# Side-chain substitutions in a minibinder against Bacillus cereus ribonuclease 3

The binder covers a mostly helical surface on the RNase III domain of Bacillus cereus ribonuclease 3, where aliphatic and aromatic side chains lie alongside lysine, arginine and glutamate.

Target sequence: FKVFQEKIGITFTDEKLLIQAFTHSSYVNEHRKKPHEDNERLEFLGDAVLELTVSQYLFQKYPTMSEGELTKLRAAIVCEPSLVRFANELSFGSLVLLGKGEEMTGGRERPALLADVFEAFIGALYLDQG

Starting minibinder, 81 residues: SRLARKGRALRVAHAFNERAARRGEHVSAFTFAASFLIASAIKMYLDMAEEAPGELTAEDYEILELFAIVEEVDREEARRQ

In silico complex, binder last:
């Protein structure tokens, strides 16, 4: 995870949050004796943080756009293909902790899983750096 | 190359954060994420228009027009640097 943080120019204060964001529930189910929490609650938080973050960015940077235009832009920006593109560009799939069953079914490359991991990453980032 | 193009969004976001920090502004990691996602969405829509222009809806063209405004604003901002 240190190489990843250097690549994106972001250093987590609590690396456990970063690891948690990349921990799929299938991994926790197969490693119940390890102190890993899955990323589902981080995803829940990250969804809200992402919507707010993009809304604020668009509001501040494009003051001449109408509410309707901003809403259309936000929907186009915050969508599964866009989140997956971010995750793939940063190689999120290589960092995800998956259970063997999930890995055997191609979970490391599944768009919905990668989008969820991205949202969990945003949630972790919010808690760590606010 | 395609790999170099895939890294553009990350480079744009880093440059924005560095410029803001140089001006003494507080740049959050969230501003980084938002700028990255915008650049990624622009590329996604441009790729669709190149590869499958007949599959774009009227709404897709509206979004492309809005992204053209976004790029013009970003270009003006960069010119002031």
């Amino acid at each position: 995870f240190k190489v990843f943080q250097e690549k994106i120019g972001i250093t987590f204060t609590d690396e456990k949050l970063l690891i948690q964001a990349f921990t799929h529930s299938s991994y926790v189910n197969e490693h119940r004796k390890k102190p890993h929490e899955d990323n589902e609650r981080l995803e829940f938080l990250g969804d809200a943080v992402l919507e707010l973050t993009v809304s604020q960015y668009l509001f501040q940077k494009y003051p001449t756009m109408s509410e309707g235009e901003l809403t259309k832009l936000r929907a186009a920006i915050v969508c599964e293909p866009s989140l997956v593109r971010f995750a793939n560009e940063l190689s999120f799939g290589s960092l995800v902790l998956l259970g063997k069953g999930e890995e055997m079914t191609g979970g490391r490359e599944r768009p919905a899983l990668l989008a969820d991991v991205f949202e969990a990453f945003i949630g972790a980032l919010y808690l760590d750096q606010g | 190359s395609r790999l170099a193009r895939k890294g553009r969004a990350l480079r744009v976001a880093h440059a924005f954060n560095e410029r803001a920090a140089r001006r003494g502004e507080h740049v959050s990691a969230f501003t980084f994420a938002a700028s990255f996602l915008i650049a990624s969405a622009i590329k996604m829509y441009l790729d669709m228009a190149e590869e499958a222009p007949g599959e774009l809806t009227a709404e897709d063209y509206e979004i492309l027009e809005l992204f053209a405004i976004v790029e013009e604003v970003d270009r003006e901002e960069a010119r002031r640097q």

Binder helix 2 lies across target Tyr57, Ile77, Phe86 and Phe118, helix 3 follows the stretch from Lys61 to Ile77, and helix 1 reaches Leu90. All structures here are predicted, and the binding outcomes are computed from them rather than measured. Each trial modifies the baseline, meaning the best design so far.

## 1. F30L + L37M + E59D

In helix 2, binder Phe30 contacts target Val49, Thr53, Leu125, Tyr126 and Gly130, while Leu37 meets Leu83, Phe86 and Phe118. Binder Glu59, in helix 3, has no steady partner.

Predicted binding is essentially unchanged, so the baseline stays. Leu30 gives up Thr53 and Gly130, and Met37 trades Leu83 for Leu50, Val54 and Ile77. Gains and losses may cancel.

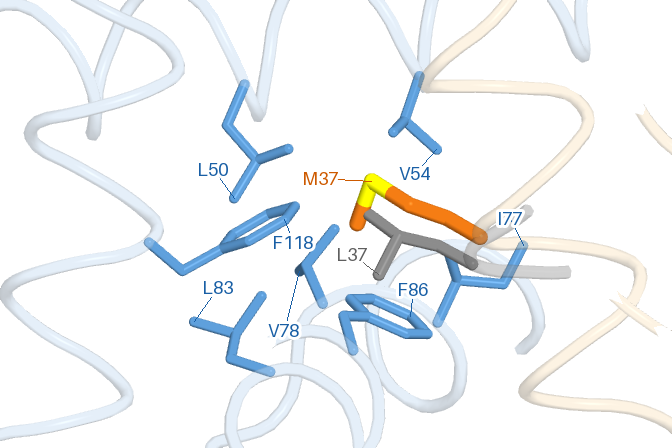
L37M, with the old side chain in gray, the new in orange, and target residues including Leu50, Phe86 and Phe118 in blue. Here and below, any dashes link polar atoms that lie close in one sampled model; only those that persist from model to model count as bonds in the text.

## 2. H14Q + L66Y

Binder His14, in helix 1, grazes target Lys7, and Leu66, in helix 3, rests against Glu69 and Leu73.

The pair is expected to hurt and is dropped. The variant cannot be placed reliably, so contacts cannot say which substitution is responsible.

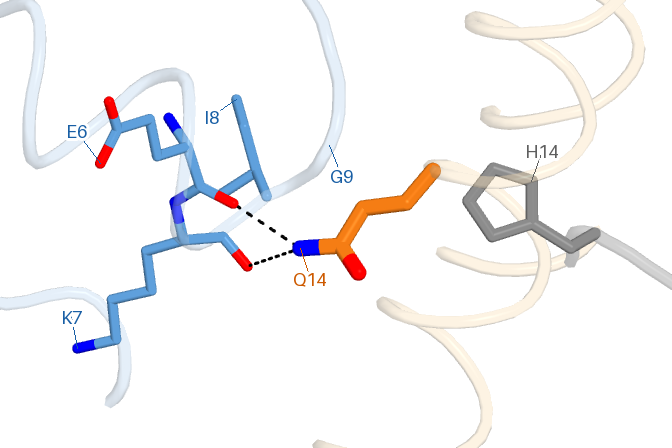
H14Q near target Lys7 and Ile8, with the old binder overlaid on the new pose.

## 3. L37H + A41V

Binder Leu37 sits among target Leu83, Phe86 and Phe118, and Ala41, a turn along, touches Ile77.

Predicted binding is reduced, and neither substitution is kept. The pose is uncertain, but a polar imidazole may suit this greasy patch poorly, or branched valine may crowd Ile77.

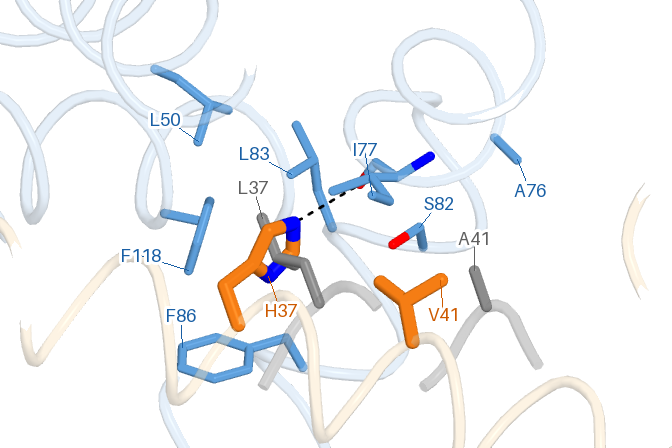
L37H and A41V with target Ile77, Leu83, Phe86 and Phe118.

## 4. A9R + F16Q + S40W

In binder helix 1, Ala9 has no steady contact and Phe16 only brushes target Lys61. Binder Ser40, in helix 2, lies against Arg85.

The combination is predicted to be neutral and is not adopted. Without a dependable pose, it is unclear how the bulky tryptophan is accommodated.

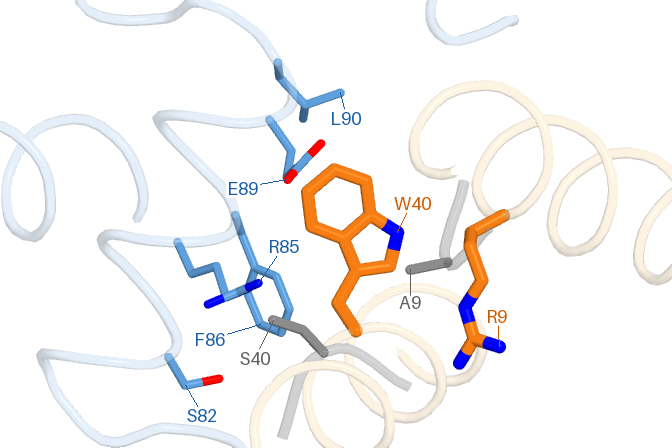
S40W and A9R with target Arg85, Phe86 and Glu89.

## 5. K6R + L37M

Binder Lys6, in a loop, just reaches target Glu89, while Leu37 occupies the patch around Phe86 and Phe118.

This variant is predicted to bind more weakly and is set aside. No trustworthy pose explains why. Met37 was also part of the neutral first trial, so methionine cannot simply be blamed.

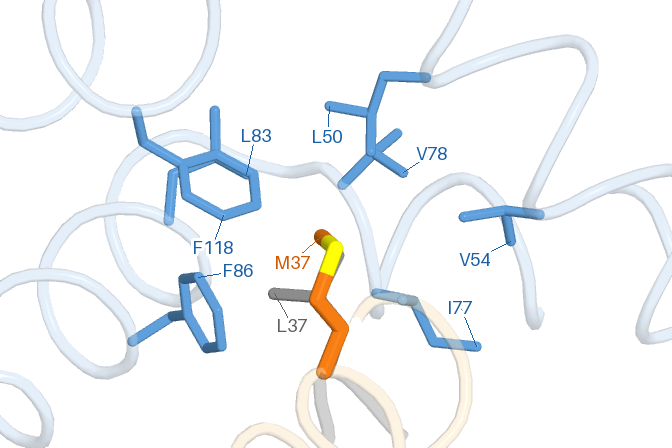
L37M among target Leu50, Ile77, Phe86 and Phe118.

## 6. A33M + K43D

In helix 2, binder Ala33 scarcely reaches target Phe86 and Ile122, and Lys43 lies against the similarly charged Arg85.

The modelled interface improves greatly, and this becomes the baseline. Met33 contacts target Ile10, Phe86 and Phe121, while Asp43 only skims Arg85. Binder His14 also gains a hydrogen bond to the Lys7 backbone. Filling hydrophobic space and removing repulsion could both contribute, and this trial does not separate them.

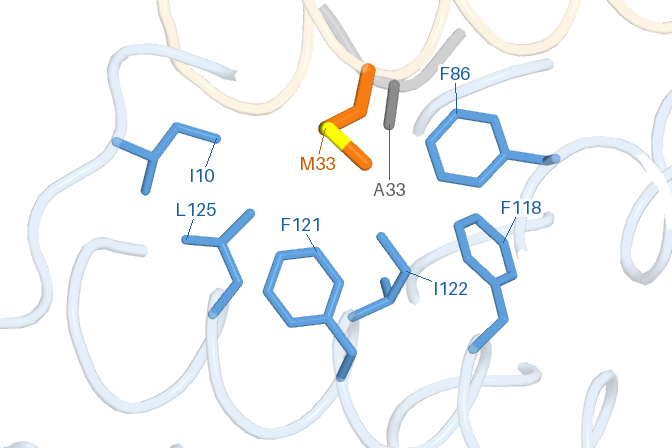
A33M with target Ile10, Phe86, Phe121 and Ile122.

## 7. A29W

Binder Ala29, early in helix 2, touches target Ile10 and Leu125.

The substitution is predicted to be strongly deleterious and is discarded. Trp29 adds Phe86, Phe121 and Ile122, but binder helix 1 loses contacts with target Lys7 and Tyr57. The indole probably wedges in at its neighbours' expense, so extra contacts at one position need not help overall.

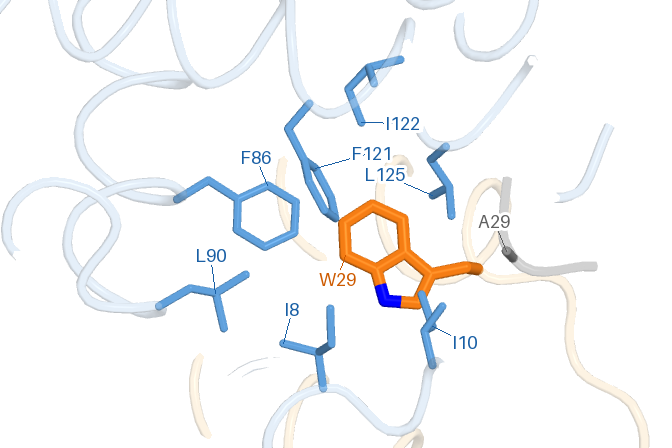
A29W with target Ile10, Phe86, Phe121 and Leu125.

## 8. V73Y

Binder Val73, in helix 3, leans on target Tyr62.

Predicted binding is about the same, and valine stays. Tyr73 retains that contact, lies against Lys61 and hydrogen-bonds to its backbone. The new bond may merely replace one with water.

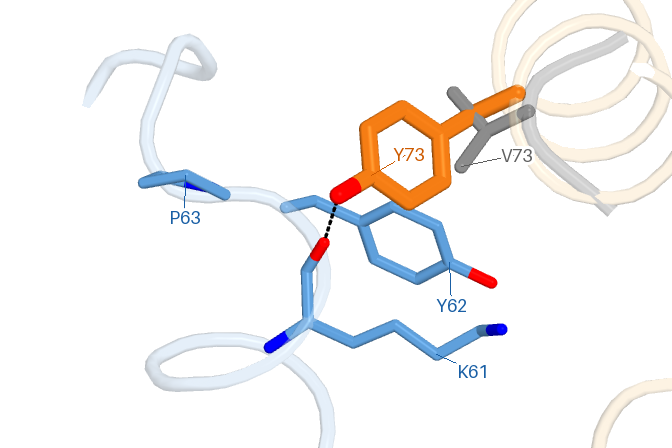
V73Y beside target Lys61, Tyr62 and Pro63.

## 9. F30L

Binder Phe30 now contacts target Val49, Leu125, Tyr126 and Gly130.

Leucine is predicted to be beneficial and joins the baseline. It keeps all but Gly130, while binder Ser40 gains contact with Phe86 and a hydrogen bond to Glu89. The smaller hydrophobe may let helix 2 settle better. In trial 1, the accompanying substitutions or the different baseline may have masked this effect.

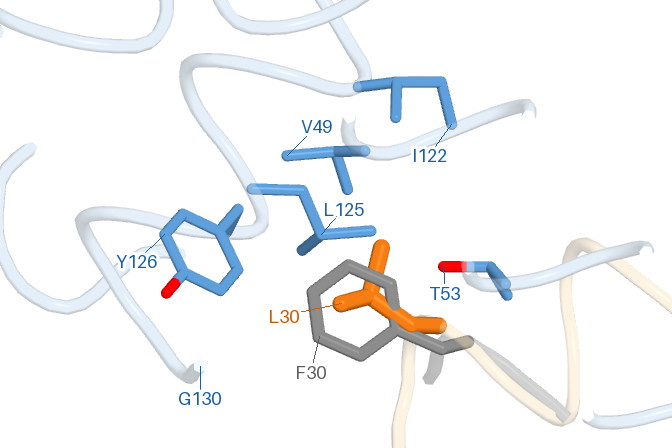
F30L with target Val49, Leu125 and Tyr126.

## 10. L37D

Binder Leu37 is surrounded by target Ile77, Leu83, Phe86 and Phe118.

Predicted binding is sharply reduced, and the baseline stands. No reliable pose emerges, but burying a carboxylate among nonpolar side chains would probably strip away its water without supplying a partner.

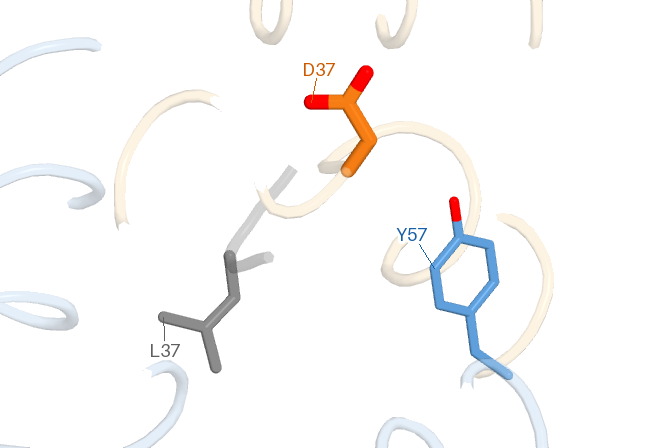
L37D with target Tyr57, the old binder superimposed on the new pose.

## 11. A29P + L37M + S40A

Binder Ala29 touches target Ile10 and Leu125, and Leu37 holds its hydrophobic patch. Binder Ser40 contacts Phe86, hydrogen-bonds to Glu89 and makes a backbone hydrogen bond with Arg85.

The variant is predicted to bind more tightly, and all three substitutions carry forward. Pro29 adds target Gln129, Met37 meets Leu50, Phe86 and Phe118, and Ala40 keeps only Phe86. Binder Met33 shifts from Phe86 toward Phe118 and Ile122. Proline is often tolerated near a helix start, alanine favors helices and methionine is flexible, so the set may fit better together, though none earns the credit alone.

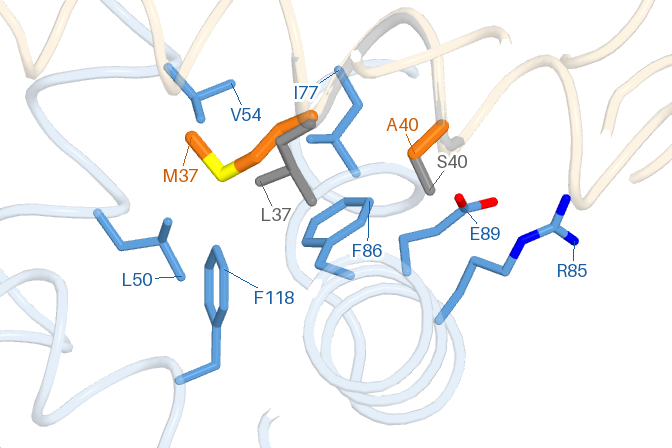
L37M and S40A with target Leu50, Phe86, Glu89 and Phe118.

## 12. D43Y + M44Q + E62Q

Binder Asp43 sits near the like-charged target Glu89, and Met44 covers Pro81, Ser82 and Arg85. In helix 3, binder Glu62 forms a salt bridge with Lys72.

The modelled interface deteriorates, so the set is dropped. Tyr43 hardly reaches Arg85, Gln44 hydrogen-bonds to Arg85 but leaves Pro81 and Ser82, and Gln62 hydrogen-bonds to Lys72. These bonds may not repay the lost packing and charge pairing.

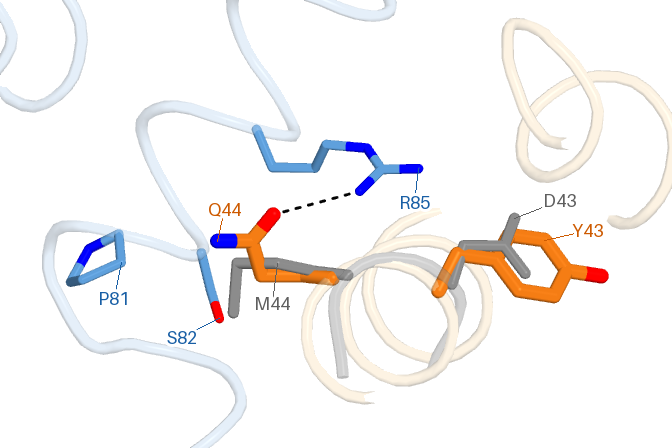
M44Q and D43Y with target Pro81, Ser82 and Arg85.

## 13. S35F + Y45W + I69W

Binder Ser35 and Tyr45, in helix 2, touch target Tyr57 and Ala76 respectively, and Ile69, in helix 3, meets Met65.

Together the substitutions are expected to hurt slightly and are not kept. Trp45 adds a hydrogen bond to the Ala76 backbone and Trp69 gains Tyr62, but Phe35 only grazes Tyr57 and Lys61. Binder Leu30 loses Val49 and Ile38 loses Ile77, suggesting that the added bulk displaces helix 2 a little.

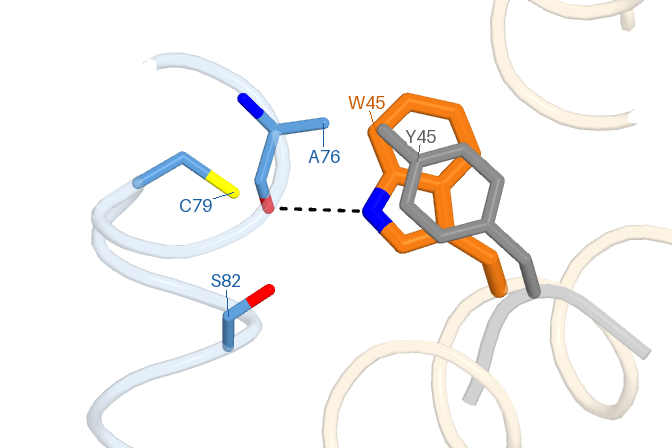
Y45W with target Ala76, Cys79 and Ser82.

## 14. M33I

Binder Met33 reaches target Phe118, Phe121 and Ile122.

Isoleucine is predicted to be highly deleterious, so methionine remains. Ile33 contacts Ile10 and Phe86 instead, and binder Pro29, Phe32 and Ala40 lose their respective contacts with Gln129, Ile10 and Phe86. Hydrophobicity alone seems insufficient, since the shorter, beta-branched side chain probably cannot reach as deep.

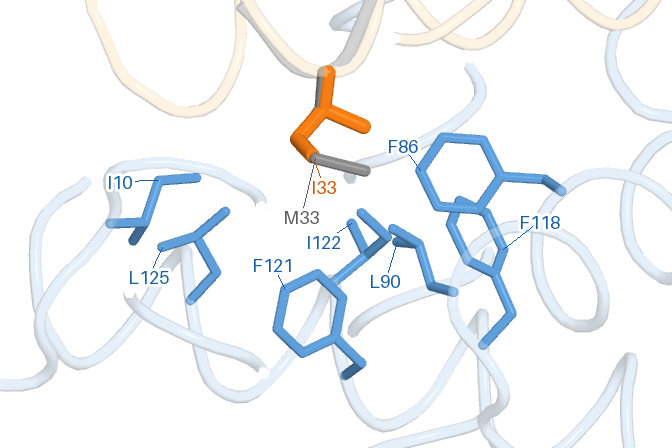
M33I with target Ile10, Phe86, Phe118, Phe121 and Ile122.

## 15. H14Y

Binder His14 hydrogen-bonds to the backbone of target Lys7 and rests on Ile8.

Predicted binding is slightly reduced, and histidine is retained. Tyr14 preserves the hydrogen bond but loses Ile8, while binder Phe32 loses Ile10 and Ile38 loses Ile77. The larger ring may fit less snugly.

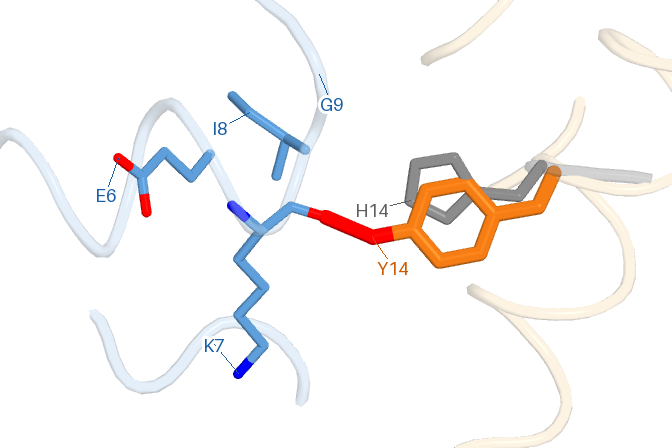
H14Y beside target Lys7 and Ile8.

## The design and the target's preferences

The best design is that of trial 11. It carries A29P + F30L + A33M + L37M + S40A + K43D and is predicted to bind far more tightly than the start, with a confidently modelled interface.

Final sequence: SRLARKGRALRVAHAFNERAARRGEHVSPLTFMASFMIAAAIDMYLDMAEEAPGELTAEDYEILELFAIVEEVDREEARRQ

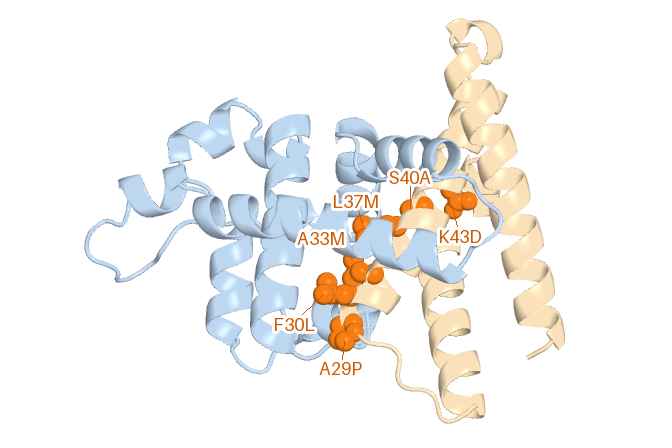
The whole final complex, with the target pale blue, the binder pale orange and side chains that differ from the start as orange spheres.

The predictions favor a hydrophobic face on binder helix 2 whose shape matters as much as its greasiness. Position 33 prefers long, flexible methionine to isoleucine, reaching target Phe118, Phe121 and Ile122. Position 37 suits leucine or methionine, position 30 leucine, and position 29 a compact alanine or proline.

Around this core, the favored design keeps binder His14 at target Lys7 and Ile8, and Met44 over Pro81. Binder Asp47, Glu62 and Glu77 pair with target Arg85, Lys72 and Lys61 respectively, although no trial isolates these salt bridges.

The predictions argue most clearly against aspartate at 37, tryptophan at 29 and isoleucine at 33. More tentatively, they disfavor a positive charge beside target Arg85, and larger aromatics around the core bring no predicted gain.